# Antibody variants against an archaeal Roadblock/LAMTOR2 protein

The binder covers a surface of an archaeal Roadblock/LAMTOR2 domain-containing protein that centres on a loop bearing acidic and aromatic side chains. The loop runs into a largely hydrophobic strand, and the site extends to the target's N-terminus and along a mostly polar helix face. The binder is an antibody Fv with heavy and light variable domains. Every structure and binding outcome here comes from computation rather than experiment.

Target sequence: MIEAALRTLTSTEEVQTVHFLEKDGFVIYAHGEEPVEEATTNMTRWQTLIETAEEKAMITLVMEHGYVILHPVGTRMLVVKCNRMANLGAIRTAIREVHWPA

Starting binder: VH: EVQLLESGGGLVQPGGSLRLSCAASGFTFSDYTMSWVRQAPGKGLEWVSSISGIRGLTYYADSVKGRFTISRDNSKNTLYLQMNSLRAEDTAVYYCARTGLGTSGGRKSSRVWGQGTTVTVSS VL: QAVLTQPASLSASPGASASLTCTLRSGLSFDMWVIYWYQQKPGSPPQYLLRYYIDEFKQQGSGVPSRFSGSKDASANAGILLISGLQSEDEADYYCMIFHDNSEVFGGGTKLTVL

Here is the predicted structure of the unmutated complex.
Amino acid sequence: MIEAALRTLTSTEEVQTVHFLEKDGFVIYAHGEEPVEEATTNMTRWQTLIETAEEKAMITLVMEHGYVILHPVGTRMLVVKCNRMANLGAIRTAIREVHWPA
Amino acid sequence: EVQLLESGGGLVQPGGSLRLSCAASGFTFSDYTMSWVRQAPGKGLEWVSSISGIRGLTYYADSVKGRFTISRDNSKNTLYLQMNSLRAEDTAVYYCARTGLGTSGGRKSSRVWGQGTTVTVSS
Amino acid sequence: QAVLTQPASLSASPGASASLTCTLRSGLSFDMWVIYWYQQKPGSPPQYLLRYYIDEFKQQGSGVPSRFSGSKDASANAGILLISGLQSEDEADYYCMIFHDNSEVFGGGTKLTVL
């Protein structure tokens, strides 16, 4: 189950939102307070950033109030938003260690 | 209004070549992955190829790898399919298709299809 | 080794319901898959109907009647398109699709006859 696979991330206090998106921007998992529409609105921007990076790369965006981490998973994208108190190394490791259901 | 218009289909001999074009309008073309999907007479839909918006990453069905080349010109809002070494089994209607994307404000993120262009490979 | 399998044809009476299945190949779990459904009438390109992941995350295409709905059957490893209150204009070919391995995978399609 996607919820179980993401529990380490969603139980981390500094993690504000977790969104999992299909290739076309359709939200298939959402955690946190931000509306699903914001994740969808940013989908083109996120996809463009992933495309301009080296293949399969995790991207960390440094924002005024925290971080946004973009992680491609096959045809899908994990988007993790966290505050500036976050331990980025720990969050990046948790993302890499997610066991994705087949 | 989003529109996709295919052209370049026709009758060609086995071993021949054709180049299909798809003119796009009504959306920011470079934002979208574009695909070619074909349908042989009386048969189902078969994905042929896709190309990403900015970086132009290409993907092909096994049945067309090495023979077909997808490309795009974002300055002309045009998608292309170069088809070489054509075979009888490539006979189909070829659809240009845009992936759907969600937008805020209630606009629908639906796949958009063109009307198709017919390719016939026959002696 | 087709990734998605659909029955070739299905018939149902006007006013009844039709349940169209899209079965995912053994060894893959549809728990993670978003299933896309398209309708195609003779001489026309396909048209998007809806996509379904779970009840909390699904989307009906613009202008698609609410009598069209999506679901999944875990025991059959299948997505389902339900069309209730069948009308004569529902007679069409129906295709399921998923994104898989950087490609788009279509089922073989089901011809729905309303008689």

Binder residues carry the prefix H: or L: for the heavy or light chain, and target residues have none. Numbering runs sequentially along each chain, not by an antibody scheme. Each variant is built on and compared with the baseline, the best design up to that point.

## CDR-H3, CDR-H2 and the rim of CDR-L3

H:S104→Q changes a CDR-H3 serine that has no consistent contact with the target. The variant is predicted to roughly match the baseline, so serine stays. The glutamine only grazes T40 on the helix, probably too lightly to add anything.

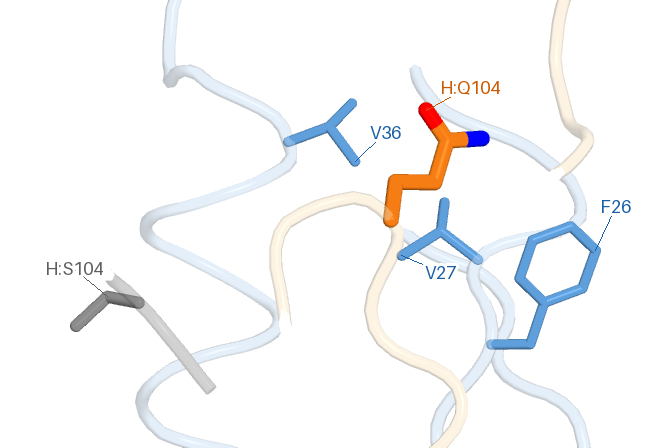
H:S104→Q near target F26, V27 and V36, with the old binder laid onto the new pose, the old side chain gray, the new one orange and target residues blue. These views use one predicted model apiece and draw its polar contacts as dashes; the text goes by what most predictions agree on, which may be fewer bonds.

H:S52→K + L:H100→Q alters a CDR-H2 serine resting against E51 and a CDR-L3 histidine that brushes T75. The modelled hold on the target is essentially unchanged, and neither swap is kept. Both new residues retain those contacts, while L:M32 loses its packing on F20. The lysine forms no salt bridge with E51, which may be why the complementary charge brings no evident benefit.

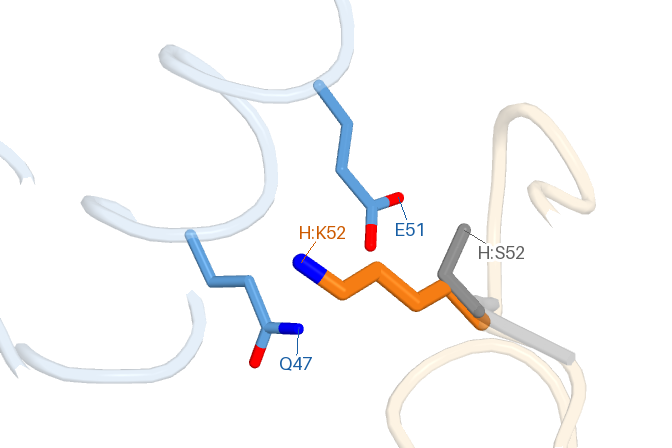
H:S52→K beside target Q47 and E51.

L:D101→E lengthens an acidic CDR-L3 side chain in faint contact with T75. With it in the sequence, expected affinity is about the same, and the baseline stands. Glutamate meets T75 just as faintly, suggesting that this rim position contributes little.

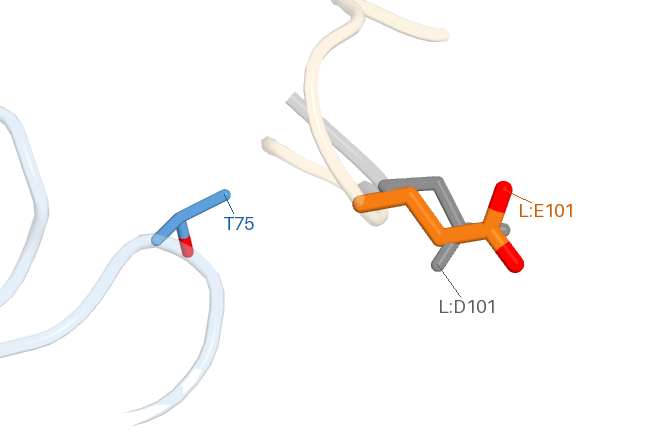
L:D101→E next to target T75.

## The light chain over the central loop and strand

L:W33→F + L:F99→T replaces a CDR-L1 tryptophan that skims R76 and a CDR-L3 phenylalanine lying against E22, K23, D24 and T75. This variant is predicted to bind far less tightly than the baseline and is dropped. It cannot be placed reliably on the target, so its contacts are unknown. Losing the broad ring at L:99 is a plausible cause, although the pair does not isolate it.

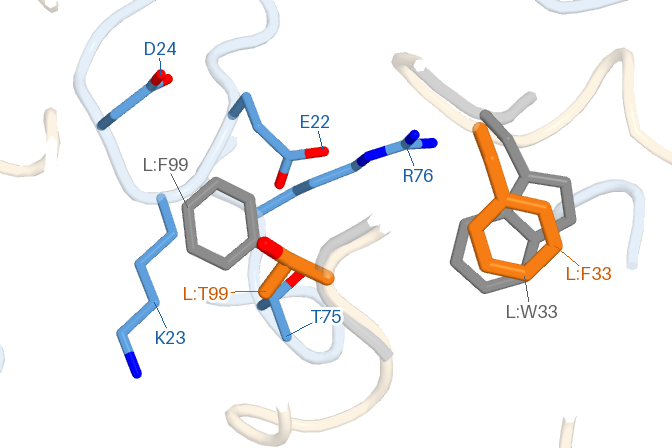
L:W33→F + L:F99→T laid onto the earlier design's pose, with target E22, K23, D24, T75 and R76.

L:F57→N changes a CDR-L2 phenylalanine that lies along V27, I28, Y29 and A30. In the prediction it underperforms the baseline, and phenylalanine stays. Asparagine sits against F26 and hydrogen-bonds to the V27 backbone, but this apparently does not make up for the lost nonpolar coverage of the strand.

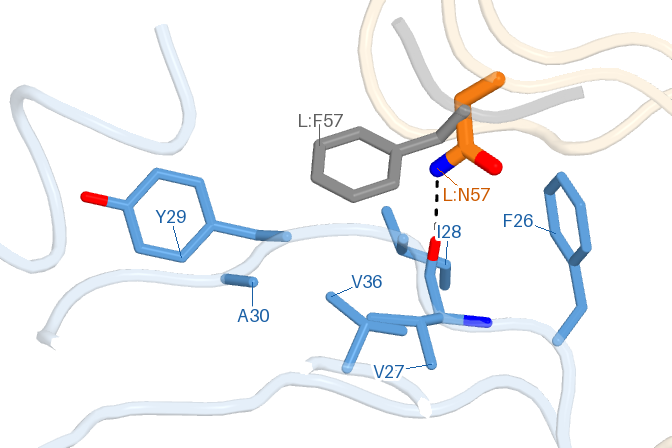
L:F57→N with target F26, V27, I28, Y29, A30 and V36.

L:V34→Y enlarges a CDR-L1 residue nestled against E22 and F26. The computed hold on the target is much weaker, so valine is retained. No dependable bound arrangement emerges. The likely explanation is that a space suited to valine cannot accommodate a tyrosine ring.

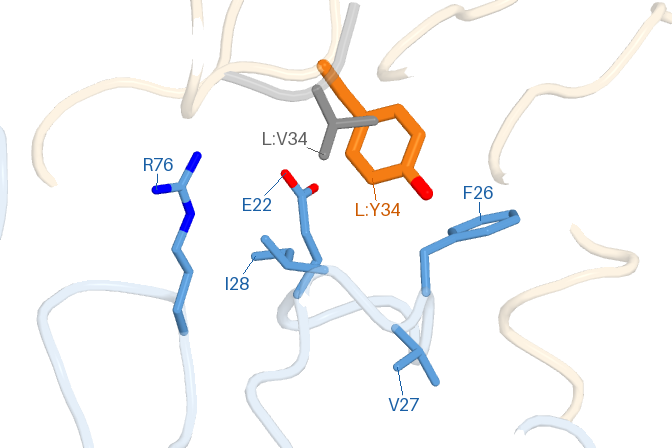
L:V34→Y among target E22, F26, V27, I28 and R76.

L:Y53→F removes the hydroxyl from a CDR-L2 ring that contacts I2 and I28. Once this swap is in place, predicted affinity is higher, and the variant becomes the baseline. Phenylalanine keeps both isoleucine contacts and probably suits this nonpolar patch because it has no hydroxyl to strip of water.

Contacts also shift elsewhere, so the cause may not be purely local. H:L57 now meets E51, and L:M32 leaves F20. Hydrogen bonds are lost between the H:I54 backbone and E51, and between H:R55 and the A53 backbone.

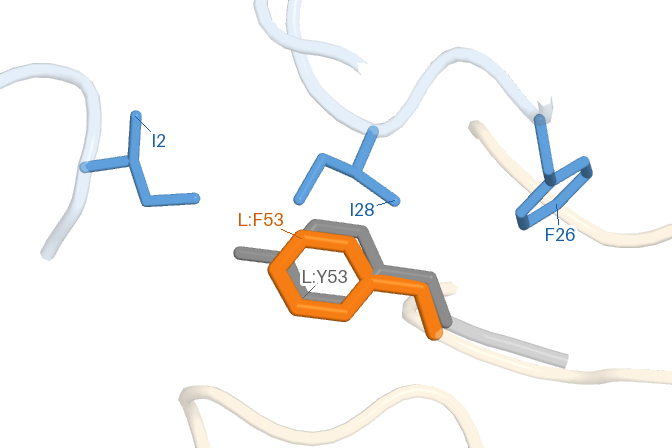
L:Y53→F beside target I2, F26 and I28.

## The helix face and the neighbouring strand

H:L101→I moves the branch point of a CDR-H3 side chain that lightly touches D24, G25, M43 and T44. The variant is modelled to bind about as tightly as the baseline and is not adopted. Isoleucine settles against M43, seemingly an even trade for the diffuse contacts of leucine.

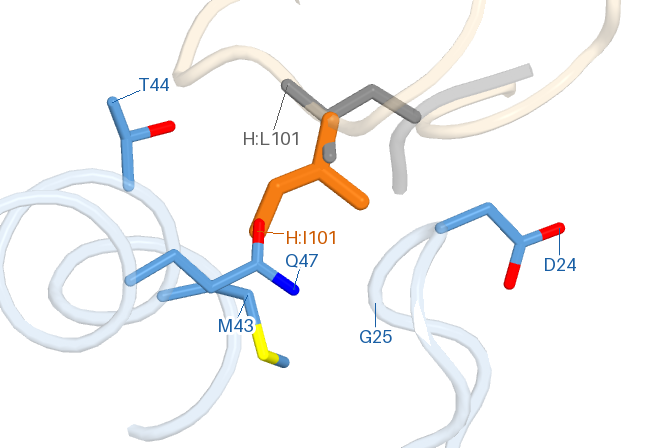
H:L101→I with target D24, G25, M43, T44 and Q47.

L:F57→L puts an aliphatic side chain in place of the ring spanning V27 to A30. It is predicted to fall short of the baseline and is set aside. Leucine reaches only I28, and a contact between H:T99 and D24 also disappears. Together with the asparagine result, this suggests that hydrophobicity alone is insufficient and that the strand favors a broad, flat partner.

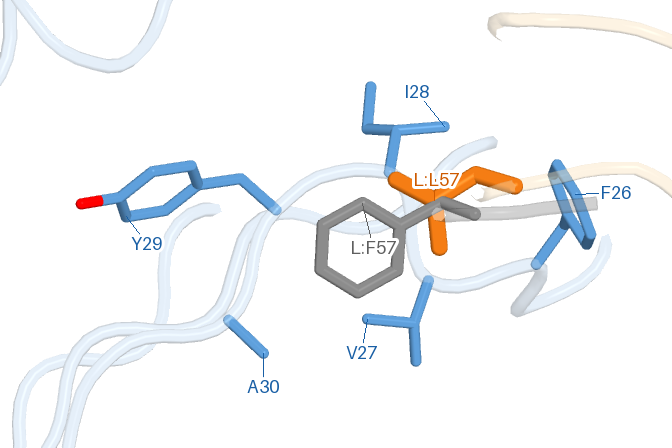
L:F57→L alongside target F26, V27, I28, Y29 and A30.

On the heavy chain, H:L57→I alters the CDR-H2 leucine that leans on E51. The computed hold is about the same, and leucine stays. Isoleucine makes no persistent target contact, which implies that this packing against E51 is worth little.

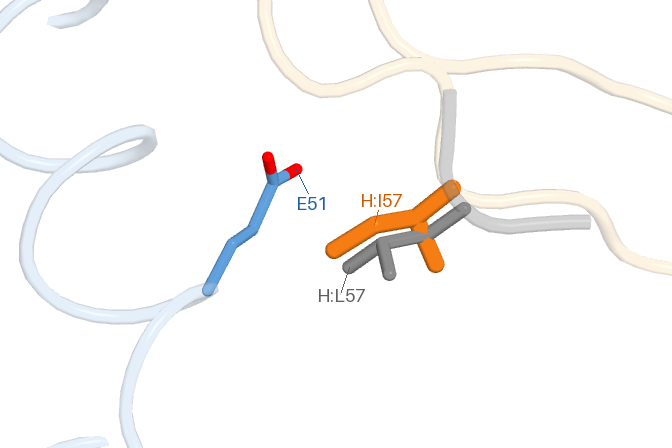
H:L57→I near target E51.

H:S104→Y + L:I54→S changes residues in CDR-H3 and CDR-L2, neither of which engages the target steadily. With both swaps present, expected affinity is higher, and the pair is carried forward as the new baseline. H:Y104 lies against V27, V36, A39, T40 and M43. It also hydrogen-bonds to the target's histidine H19 and, through its own backbone, to T40. L:S54 remains without a stable partner.

The tyrosine appears to fill a largely nonpolar recess beside the helix that neither serine nor glutamine occupies. That makes it the likelier contributor, but neither swap is tested alone.

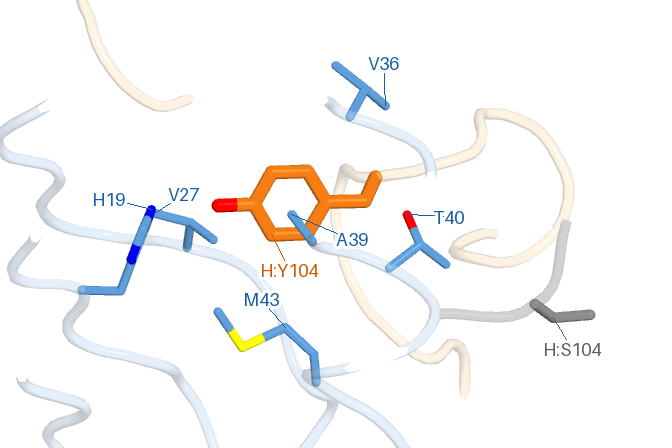
H:S104→Y with target H19, V27, V36, A39, T40 and M43, the old binder laid onto the new pose.

## The rim at T75 and R76

L:D101→G removes a side chain from a position that grazes K23 and T75. The variant is predicted to bind about as tightly as the baseline, so aspartate remains. Glycine keeps the same glancing contacts, while the backbone hydrogen bond from H:Y104 to T40 drops out. Since aspartate, glutamate and glycine fare alike, neither charge nor length seems important here.

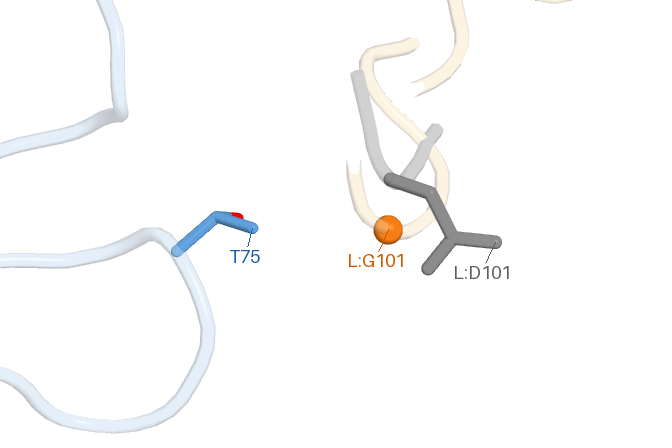
L:D101→G next to target T75.

L:W33→Y exchanges the tryptophan that skims R76 for a smaller aromatic residue. By computation it outperforms the baseline and takes its place. Tyrosine likewise only brushes R76. Elsewhere, H:T103 gains packing on T40, and H:Y104 loses its backbone hydrogen bond to that residue. These contacts do not clearly explain the gain. The result does show that tryptophan is dispensable here, which points further toward L:F99→T as the costly half of the earlier pair.

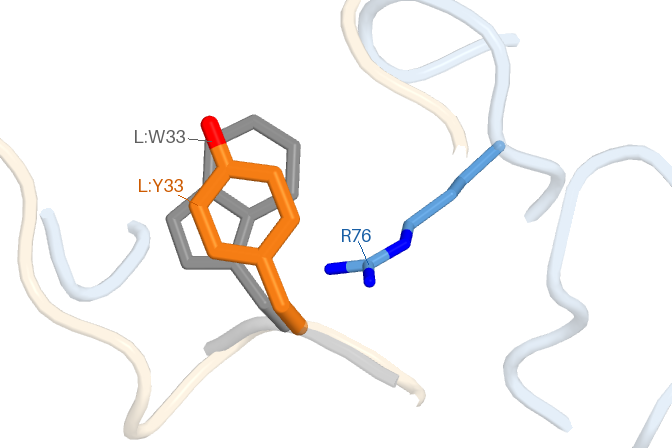
L:W33→Y beside target R76.

## Around D24 and the adjoining strand

L:R51→I + L:F53→I replaces a framework arginine, which forms a salt bridge with D24 and rests on F26, along with the ring that contacts I2 and I28. The modelled hold on the target is far weaker, and the pair is rejected. L:I51 still meets F26 but cannot pair with D24, while L:I53 keeps only I28. L:F57 also loses V27, and new contacts of H:L101 with M43 and L:V34 with I28 evidently do not compensate. The missing salt bridge and the reduced nonpolar coverage may both contribute.

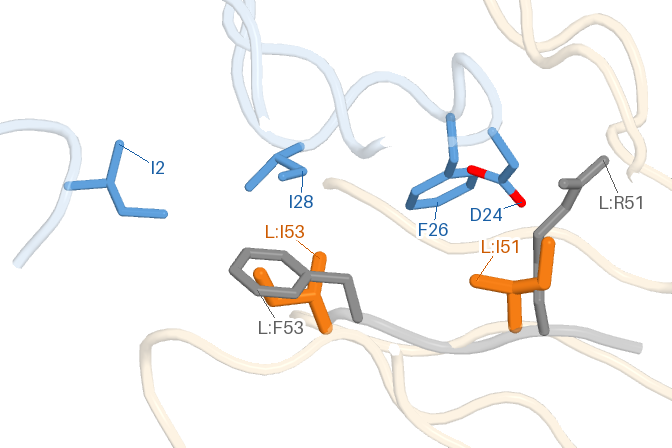
L:R51→I + L:F53→I with target I2, D24, F26 and I28.

L:Y36→K + L:F57→H changes a CDR-L1 tyrosine that packs against and hydrogen-bonds to D24, together with the phenylalanine along V27 to A30. With these swaps, predicted affinity is much lower, and the baseline is kept. The lysine forms a salt bridge with E22 instead of engaging D24. The histidine hydrogen-bonds to the V27 backbone and covers V27 to Y29, but not A30. The new polar contacts seem poor replacements for the old ones, though the loss cannot be assigned to either swap.

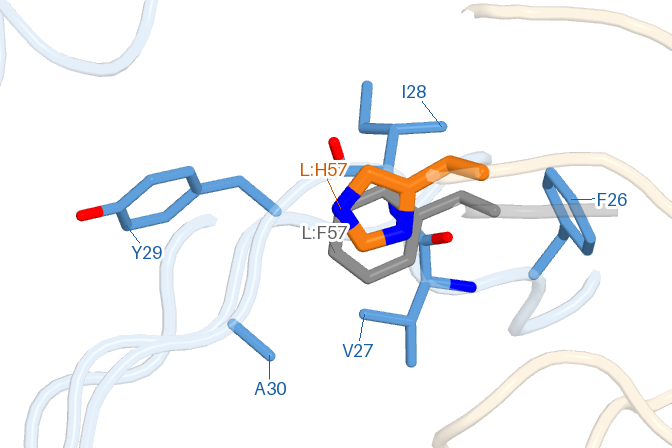
L:F57→H alongside target F26, V27, I28, Y29 and A30.

L:Y36→F + L:R51→Y alters both the tyrosine hydrogen-bonded to D24 and the arginine that pairs with D24 and touches F26. The variant is expected to bind far less tightly than the baseline and is discarded. Its position on the target is too uncertain for contacts to be assigned. Phenylalanine lacks the hydroxyl and tyrosine lacks the positive charge, so the D24 carboxylate is probably left without adequate partners.

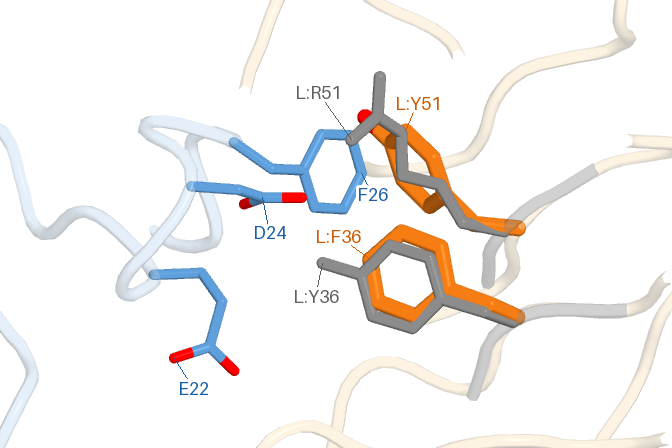
L:Y36→F + L:R51→Y laid onto the earlier design's pose, with target E22, D24 and F26.

## The whole interface

The best design carries H:S104→Y + L:W33→Y + L:Y53→F + L:I54→S. It is predicted to bind far better than the starting binder, and its interface is modelled with confidence.

Best design: VH: EVQLLESGGGLVQPGGSLRLSCAASGFTFSDYTMSWVRQAPGKGLEWVSSISGIRGLTYYADSVKGRFTISRDNSKNTLYLQMNSLRAEDTAVYYCARTGLGTYGGRKSSRVWGQGTTVTVSS VL: QAVLTQPASLSASPGASASLTCTLRSGLSFDMYVIYWYQQKPGSPPQYLLRYFSDEFKQQGSGVPSRFSGSKDASANAGILLISGLQSEDEADYYCMIFHDNSEVFGGGTKLTVL

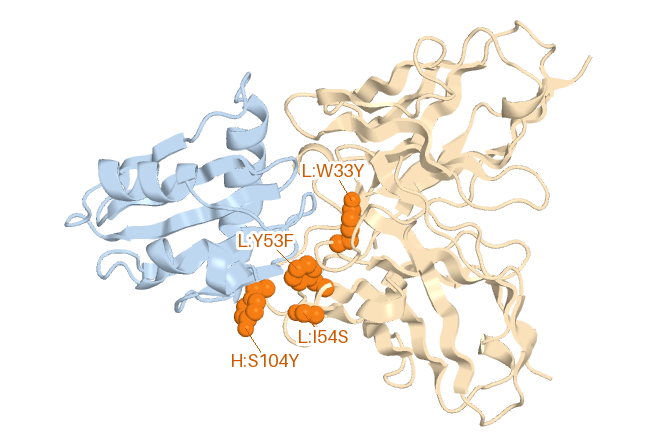
The whole final complex, with the target pale blue, the binder pale orange and the side chains that differ from the start shown as orange spheres.

In this complex the light chain covers the central loop, the strand and the N-terminus, while the heavy chain follows the helix. H:R107 forms a salt bridge with E37, H:T103 meets T40, and H:S52 and H:R55 make hydrogen bonds around E51. H:Y104 now lies against V27 and A30, so its exact seating is less certain than its earlier contacts suggest.

At the central loop, the predictions favor a hydrogen-bonding tyrosine at L:36 and a positively charged arginine at L:51, both directed at D24, with a broad ring at L:99. That evidence comes from paired swaps. Single swaps support a compact valine at L:34 and phenylalanines at L:53 and L:57, over I2 and the hydrophobic strand. Tyrosine is favored at L:33 for unclear reasons, and at H:104, where it is tested only together with serine at L:54.

The predictions argue against a bulky ring at L:34, a smaller or more polar side chain at L:57, and combinations that take partners away from D24. The swaps tried at H:52, H:57, H:101, L:100 and L:101 make little difference. Overall, they favor a binder that satisfies the target's acidic loop and lays aromatic rings on the nonpolar surface around it.